# Remodelling a nanobody on the Asn41 and His53–Arg66 face of an S4 domain

The surface covered here is a mixed one: exposed loops carrying a proline, a histidine, an asparagine and several basic residues, next to strands that offer glycine, cysteine, aspartate and arginine. It belongs to a bacterial RNA-binding S4 domain-containing protein, and the sequence may be one domain of something larger. The binder is a nanobody of 119 residues.

Target sequence: MNEVRIKDAYIKLDQALKLSGACDLGSDAKYAIQGGKVSVNGEVEERRGRKLHPGDCFSFDGHDYRIVGA

Starting nanobody: QVQLVESGGGLVQAGGSLRLSCAASGYTSSIDTMGWYRQAPGKERELVAGIISGDGYIYYADSVKGRFTISRDNAKNTVYLQMNSLKPEDTAVYYCAAITVYPRIKTYWGQGTQVTVSS

Computed backbone of the complex, before any changes:
């Protein structure tokens, strides 16, 4: 399980994909999410702006990530 | 399989307090995170508070900070939500949720408990 550490109360899903290194470019994150390739907490998420809080998990390309607070 | 049972909801006057309980049963060793969500009529379900099993990190929505406290009794596999200084805007069905990460990430939900705050 990879960890994505955030300073703020939440991070948007497309930002989390970039911050984690799962996607290098914002257009790659947009494409992955809107293409149904990303899951949040076990369910497919197609909204780029989905808010992720500490404790939320996302999955992409066979890798799992957890949001953690500062 | 994880099962979650909420209790403690009810009708309360504005400014009052309620304590919600969520008892987890089944394969509870797989739970990574537990939390409380709420859903008011016509609105999307929103995260209220959460607690991570490993490091005990706690998150609160801004709208409830300073009024609500999440806590956990590991011996009973139970999380609590102490709700103080309740407002009519807190009226919703409150759901307990558990996120498991093994073998796959999955969320389990309770059936919900109604909280109604009258002015």
């Amino acid at each position: 399980m990879n960890e994505v550490r955030i300073k703020d109360a939440y991070i948007k899903l497309d930002q989390a994909l970039k911050l984690s290194g799962a996607c290098d470019l914002g257009s790659d994150a947009k494409y992955a999410i809107q293409g149904g390739k990303v899951s949040v907490n076990g369910e497919v998420e197609e909204r780029r702006g989905r808010k992720l809080h500490p404790g939320d998990c996302f999955s992409f390309d066979g890798h799992d990530y957890r949001i953690v607070g500062a | 399989q994880v099962q979650l049972v909420e209790s403690g909801g009810g009708l309360v006057q504005a400014g009052g307090s309620l304590r919600l309980s969520c008892a987890a049963s089944g394969y509870t060793s797989s739970i990574d995170t537990m939390g409380w969500y709420r859903q008011a009529p016509g609105k999307e379900r929103e995260l209220v508070a959460g607690i991570i099993s490993g490091d005990g990190y706690i998150y609160y929505a801004d709208s409830v900070k300073g009024r609500f406290t999440i806590s956990r009794d590991n011996a009973k596999n139970t999380v609590y939500l102490q709700m103080n200084s309740l407002k009519p805007e807190d009226t919703a069905v409150y759901y307990c949720a558990a996120i498991t990460v093994y073998p796959r990430i999955k969320t389990y939900w309770g059936q919900g408990t109604q909280v109604t705050v009258s002015s």

Both chains are numbered sequentially from their first residue, so the nanobody numbers are not those of an antibody scheme.

In the starting model, three parts of the binder shared the work. In CDR1, Asp32 formed a salt bridge with the target's Arg66, and Thr33 sat on Gly55. In CDR2, Ile52 lay on Gly55, Tyr57 on Pro54 and Gly69, and Tyr59 on Ala9, Pro54 and His53, with a hydrogen bond to His53. In CDR3, Ile105 filled a patch made by Met1, Asn41, Cys57 and Asp64, while Ile99 and Thr107 met Asn41 and Val101 met Met1. From the framework, Leu47 rested on His53 and Glu44 paired with Arg47.

Nothing was measured at the bench: the structures are models, and each effect was called from a structure prediction model's interface score. Each mutant was compared with the baseline, the best design up to that point.

## K106R

This mutant carried one swap near the end of CDR3, K106R, and ranked level with the baseline, which stayed in place. Lys106 only grazed the target's Asn41, and Arg106 did the same. The swap kept the positive charge, and with so little contact at stake, a neutral result is unsurprising.

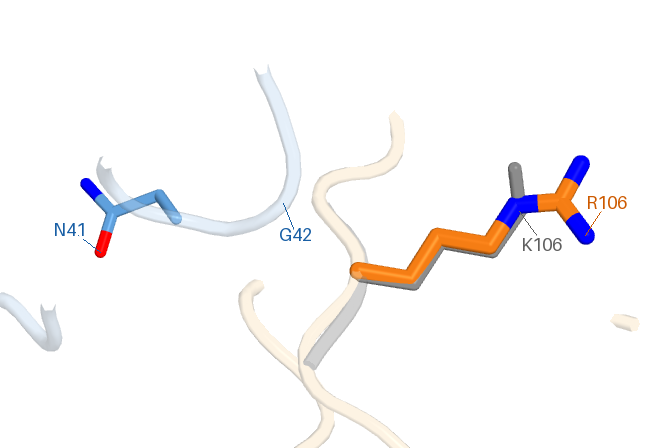
Close-up of K106R beside the target's Asn41 and Gly42, with the old side chain gray, the new one orange and the target's residues blue. Here and below, any dashes link polar atoms that lie close in one sampled model; the text counts only contacts that most of the models share.

## Y57R

Here the swap was Y57R in CDR2, and the mutant is expected to be a weaker binder; the baseline was kept. Tyr57 had lain against the target's Pro54 and Gly69. Arg57 could not be placed with confidence, so its contacts cannot be read. A likely reason is that a charged, flexible chain is a poor replacement for an aromatic ring against proline.

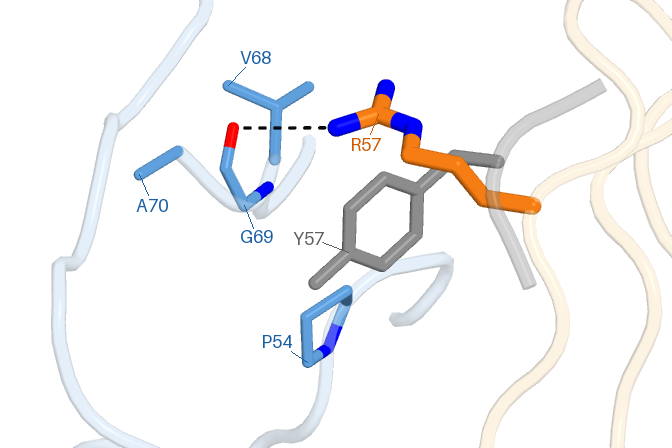
Close-up of Y57R with the target's Pro54, Val68, Gly69 and Ala70.

## I52Y

I52Y, also in CDR2, came out about even with the baseline and was not carried forward. Ile52 had rested on the target's Gly55. Tyr52 turned to Arg66 instead, lying along it and forming a hydrogen bond. One plausible reading is that this polar contact made up for the greasy one that was lost.

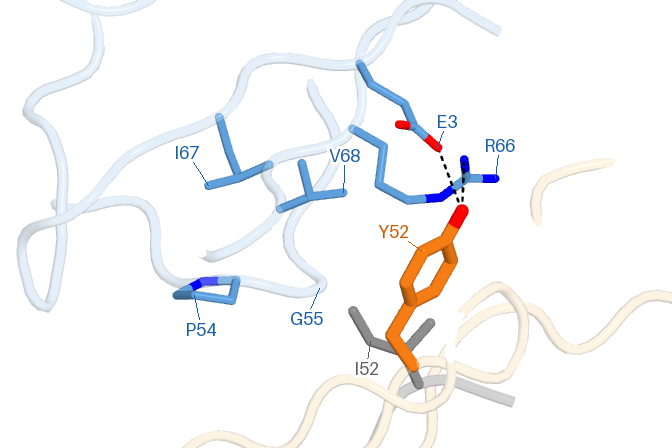
Close-up of I52Y with the target's Glu3, Pro54, Gly55, Arg66, Ile67 and Val68.

## D32Y/I105N

This double mutant joined a CDR1 swap, D32Y, to a CDR3 swap, I105N. Its predicted binding is weaker, and the baseline stood. Asp32 had supplied the salt bridge to the target's Arg66, and Ile105 had covered Met1, Asn41, Cys57 and Asp64. Neither new side chain was modelled in a trustworthy position. Tyrosine cannot replace the lost negative charge and asparagine is more polar than isoleucine, so either swap could have hurt; the pair does not say which did.

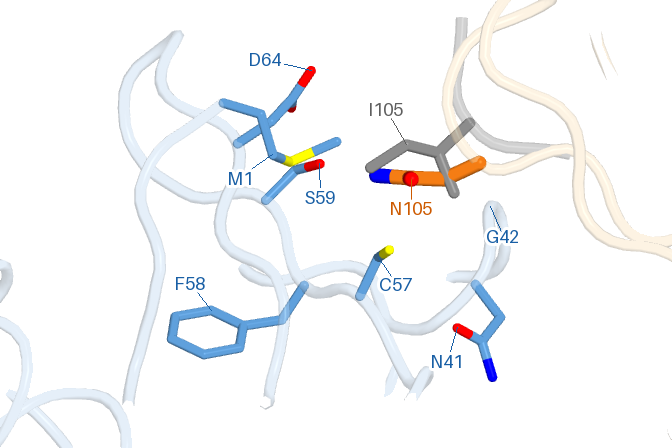
Close-up of I105N, laid onto the earlier design's pose, with the target's Met1, Asn41, Gly42, Cys57, Phe58, Ser59 and Asp64.

## Y59W/I99Q

Two swaps were made together, Y59W in CDR2 and I99Q in CDR3, and the mutant came out behind in the prediction, leaving the baseline unchanged. Tyr59 had touched the target's Ala9, His53 and Pro54 and hydrogen-bonded to His53; Ile99 had sat on Asn41. The model gave no reliable placement for either replacement. Tryptophan is bulkier than tyrosine and glutamine more polar than isoleucine, but the blame cannot be divided between them.

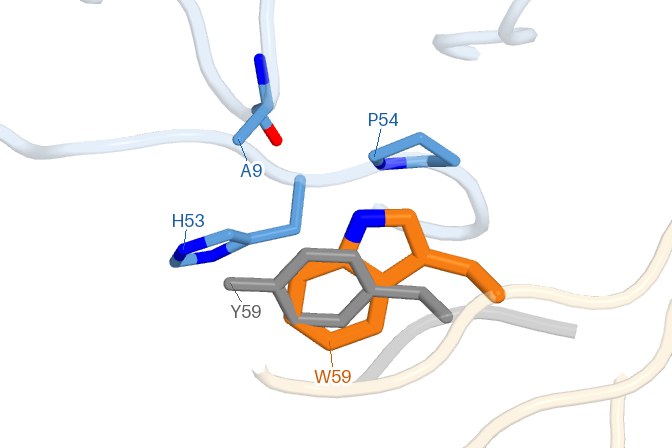
Close-up of Y59W with the target's Ala9, His53 and Pro54.

## G54S/K106R

This mutant paired G54S, in CDR2, with K106R, in CDR3, and was predicted to bind about as well as the baseline, which was retained. Gly54 had no lasting contact with the target, and Ser54 gained only a marginal one with Arg66. Arg106 skimmed Asn41 just as Lys106 had. Nearby, Tyr59 picked up a hydrogen bond to the backbone of Pro54 but left Ala9, and Tyr57 left Gly69. These small gains and losses may simply have cancelled.

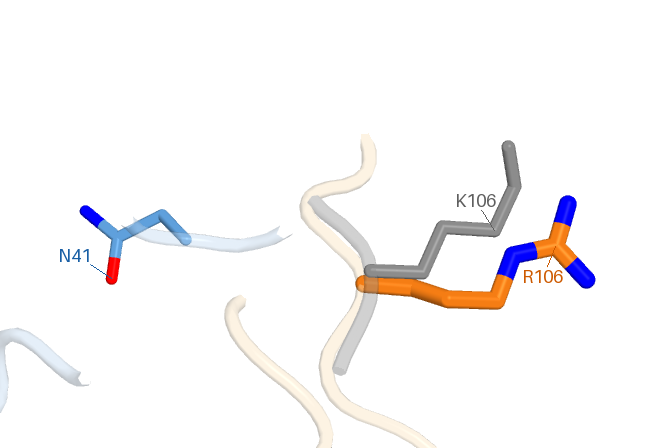
Close-up of K106R, from the mutant that also carried G54S, with the target's Asn41.

## I105D

I105D put a charged residue at the centre of the CDR3 contact, and this mutant is expected to be a weaker binder than the baseline, which remained. Ile105 had covered the target's Met1, Asn41, Cys57 and Asp64. Asp105 had no dependable modelled position. The probable cause is a negative charge put where a nonpolar side chain had been, close to the target's own Asp64.

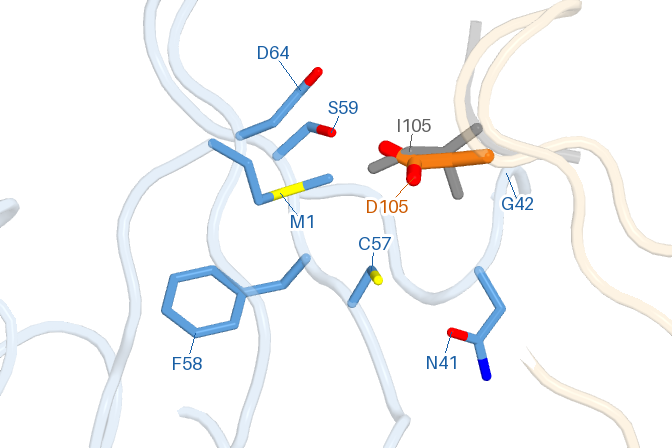
Close-up of I105D, laid onto the earlier design's pose, with the target's Met1, Asn41, Gly42, Cys57, Phe58, Ser59 and Asp64.

## I58T

The swap I58T, between the two CDR2 tyrosines, ranked higher than the baseline and was carried forward. Neither Ile58 nor Thr58 held any steady contact with the target. Around it, Tyr57 gave up Gly69 and Tyr59 gave up Ala9, which would not by themselves suggest a gain. The contacts leave this result unexplained.

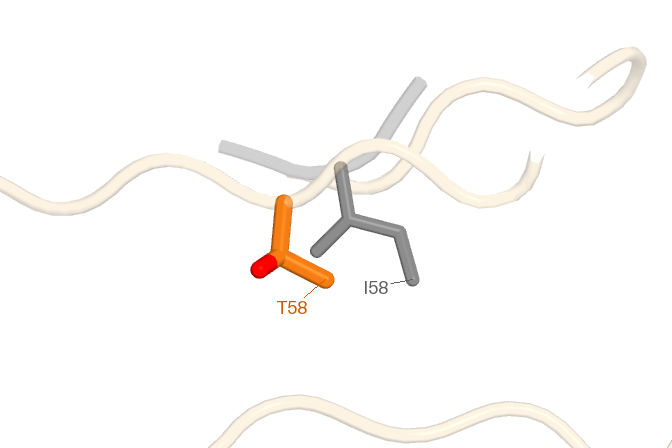
Close-up of I58T, where no target residue is near enough to be drawn.

## I99L

I99L, in CDR3, was made on the baseline now holding Thr58. It came out far ahead in the prediction and became the new baseline. Both Ile99 and Leu99 rested on the target's Asn41, while Ile52 lost its contact with Gly55. The two side chains are equally large and equally nonpolar, differing only in where they branch, so shape may matter here; the contact list alone does not account for so large an effect.

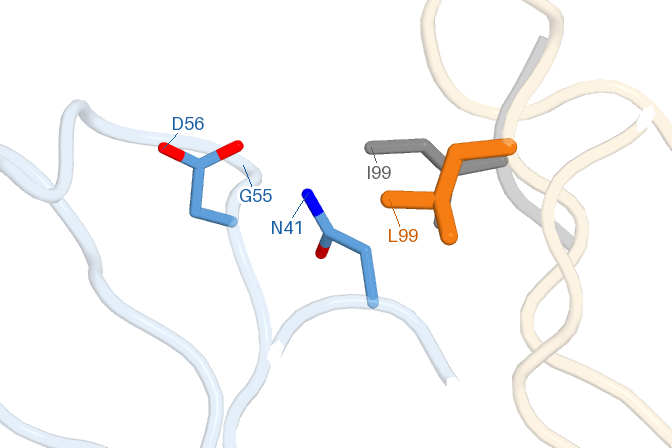
Close-up of I99L with the target's Asn41, Gly55 and Asp56.

## I52K/Y57F

Two CDR2 swaps, I52K and Y57F, were combined, and predicted binding is much weaker; the baseline with Thr58 and Leu99 was kept. Ile52 and Tyr57 both lay on the target's Pro54 in that baseline. Phe57 held on to Pro54, but Lys52 came close to Arg66. Repulsion between two positive charges is a reasonable suspect, though the loss of tyrosine's hydroxyl was never tested separately.

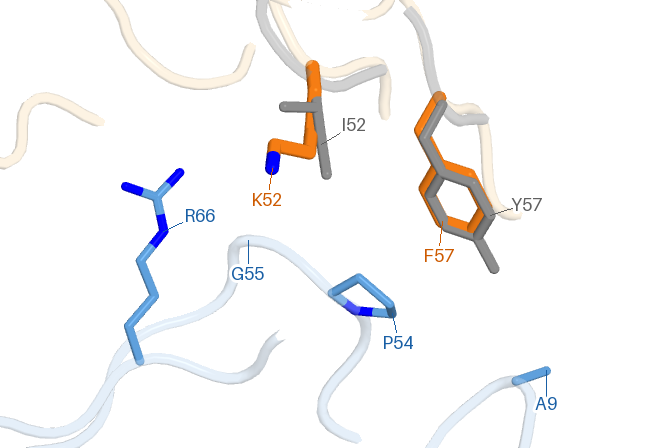
Close-up of I52K and Y57F with the target's Ala9, Pro54, Gly55 and Arg66.

## Y59D

With Y59D in CDR2, the mutant ranked far lower than the baseline and was dropped. Tyr59 had rested on the target's His53, and Asp59 still touched it. Ile52 meanwhile moved from Pro54 to Gly55. The contact survived in name, but a small, charged side chain offers much less surface than an aromatic ring, which may be what cost the design.

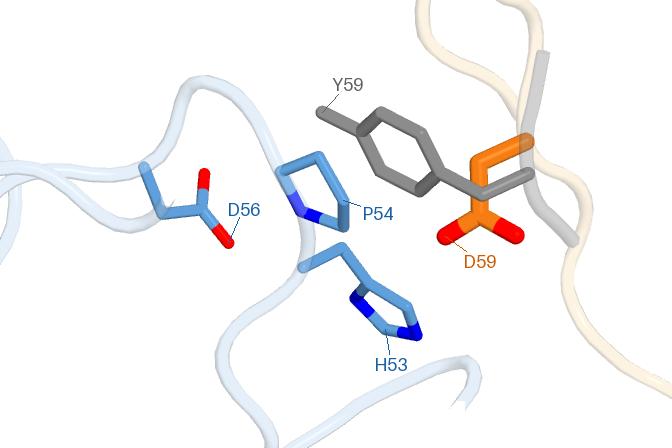
Close-up of Y59D with the target's His53, Pro54 and Asp56.

## Y57I

Y57I replaced an aromatic side chain in CDR2 with an aliphatic one. The mutant is expected to be a weaker binder, and the baseline did not change. Tyr57 had lain on the target's Pro54; Ile57 made no steady contact, although Ile52 regained Gly55. Isoleucine is nonpolar too, so greasiness alone seems not to be enough: the size and flatness of an aromatic ring probably matter.

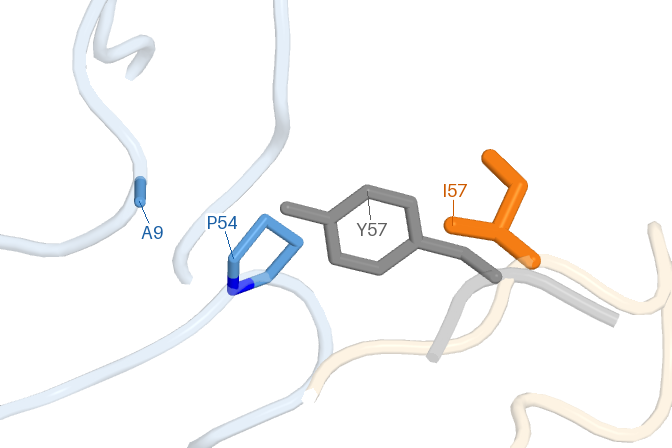
Close-up of Y57I with the target's Ala9 and Pro54.

## I52F

The I52F mutant, again in CDR2, fell far behind the baseline in the prediction and was not kept. Yet its contacts grew: Ile52 had touched the target's Pro54, whereas Phe52 reached Pro54, Gly55 and Val68, and Tyr59 added Pro54. More contact did not mean a better rank. Phenylalanine has the bulk of tyrosine without the hydroxyl, so it could not make the kind of hydrogen bond to Arg66 seen with Tyr52.

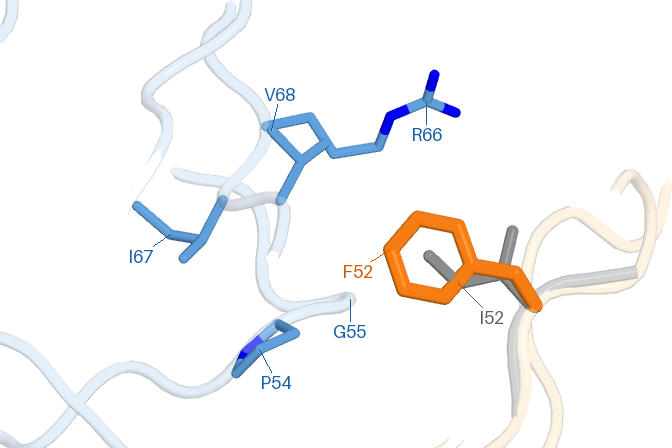
Close-up of I52F, with the old binder laid onto the new pose, and the target's Pro54, Gly55, Arg66, Ile67 and Val68.

## L99V

L99V shortened the CDR3 side chain at position 99, and predicted binding is much weaker, so Leu99 stayed in the baseline. Val99 still sat on the target's Asn41, as Leu99 had. Valine is smaller and, like isoleucine, branches right beside the backbone. Both lower-ranked side chains share that feature, which hints that leucine's shape is what suits this spot.

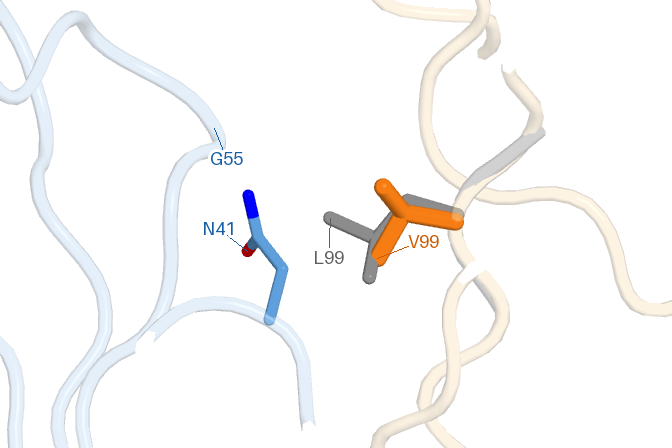
Close-up of L99V with the target's Asn41 and Gly55.

## T107Q

In the T107Q mutant, the swap lay at the end of CDR3, and the design ranked lower than the baseline, which was retained. Thr107's side chain had hydrogen-bonded to the backbone of the target's Asn41. Gln107 still hydrogen-bonded to Asn41 and lay against it as well, but the bond to its backbone was gone. The longer side chain may not fit where the compact threonine did.

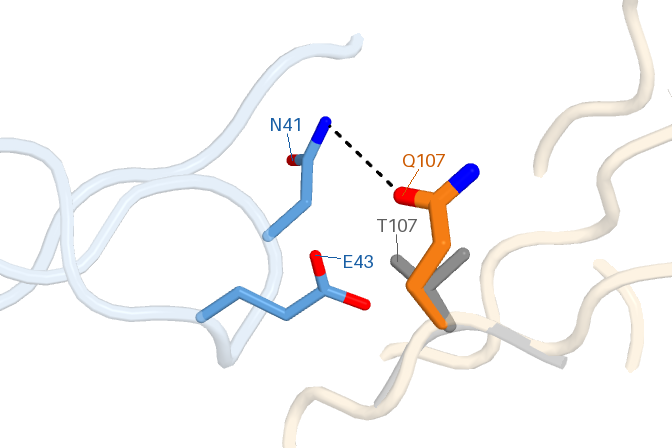
Close-up of T107Q with the target's Asn41 and Glu43.

## T100V/V101L

This mutant made two neighbouring swaps in CDR3, T100V and V101L. It is expected to be a stronger binder than the baseline, and both swaps were carried forward. Position 100 had no steady contact before or after. Val101 had brushed the target's Met1, Cys57 and Arg66; Leu101 brushed only Cys57 and Arg66. Nothing in these contacts explains the gain, and the two swaps were not tried apart.

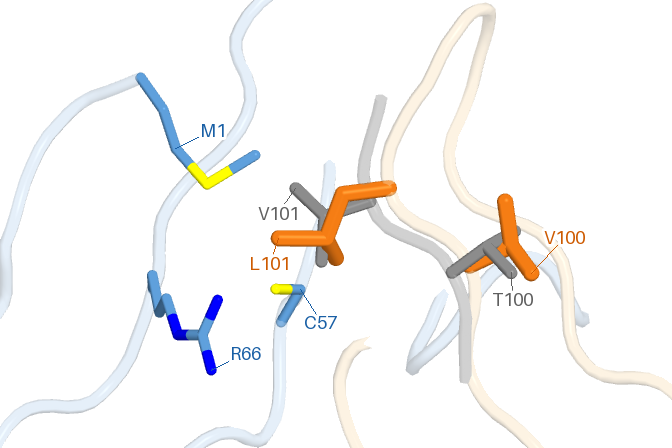
Close-up of T100V and V101L with the target's Met1, Cys57 and Arg66.

## D32Q/T33W

Two adjacent CDR1 swaps, D32Q and T33W, were made on the baseline now holding Val100 and Leu101. The mutant ranked far lower, and that baseline stood. Asp32's salt bridge with the target's Arg66 shrank to a glancing touch from Gln32. Thr33 had grazed Gly55 and Arg66, while Trp33 lay squarely on Gly55. Losing the charge pair is the likelier harm, since glutamine is neutral, but the bulky tryptophan could have contributed.

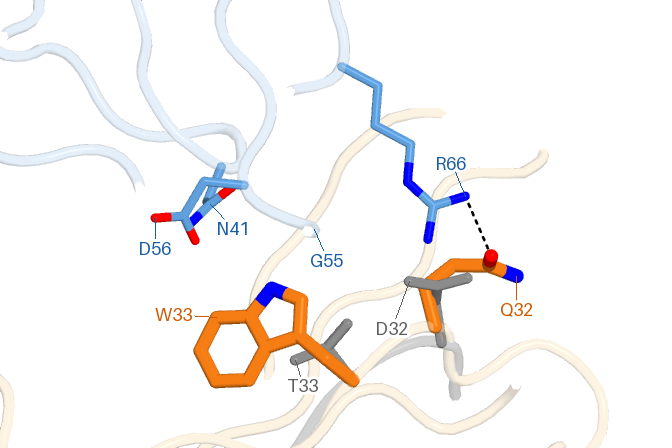
Close-up of D32Q and T33W with the target's Asn41, Gly55, Asp56 and Arg66.

## The design that came out on top

The best design carried I58T, I99L, T100V and V101L, and its predicted binding is far stronger than that of the starting nanobody.

Final nanobody: QVQLVESGGGLVQAGGSLRLSCAASGYTSSIDTMGWYRQAPGKERELVAGIISGDGYTYYADSVKGRFTISRDNAKNTVYLQMNSLKPEDTAVYYCAALVLYPRIKTYWGQGTQVTVSS

Its interface was modelled with confidence. Asp32 kept the salt bridge with the target's Arg66, Ile105 kept its whole patch, and Leu99 sat on Asn41. Thr107 bonded to the backbone of Asn41 through both its side chain and its own backbone. Ile52 and Tyr57 shared Pro54, Tyr59 and Leu47 covered His53, and the framework's Trp109 hydrogen-bonded to Glu43.

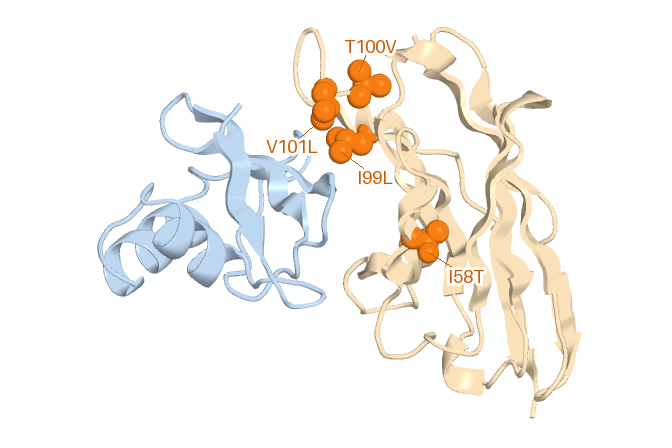
The whole final complex, target pale blue and binder pale orange, with the side chains that differ from the start as orange spheres.

## What this target wants from a binder

The predictions favor a nonpolar CDR3 set against Asn41 and the Met1, Cys57 and Asp64 patch. Position 105 should stay greasy: aspartate alone lowered the rank, and asparagine did so in company with another swap. Position 99 wants leucine, ahead of isoleucine and far ahead of valine, even though all three touched Asn41. Position 107 favors a compact threonine that bonds to Asn41's backbone over a longer glutamine.

In CDR2, the Pro54 and His53 ridge calls for aromatic side chains. At position 57, arginine and isoleucine both ranked below tyrosine; phenylalanine kept the Pro54 contact but was tested only alongside a damaging or possibly damaging partner. At position 59, tyrosine is the safe choice: aspartate was much worse, and tryptophan failed only as part of a pair. Position 52 accepts isoleucine, and tyrosine matched it in an earlier background, but phenylalanine fell well short. Lysine there is best avoided because of nearby Arg66, though its test was also a paired one.

In CDR1, a negative charge at position 32 is the natural partner for Arg66. Both mutants that lost it ranked lower, but each carried a second swap, so the case is strong in chemistry and not isolated by trial.

Two cautions remain. Contact counts can mislead, as Phe52 showed by touching more and ranking far lower. And some gains, at position 58 and at the pair 100 and 101, came without any contact to explain them, so positions at the edge of the interface deserve testing too, with swaps made singly where credit matters.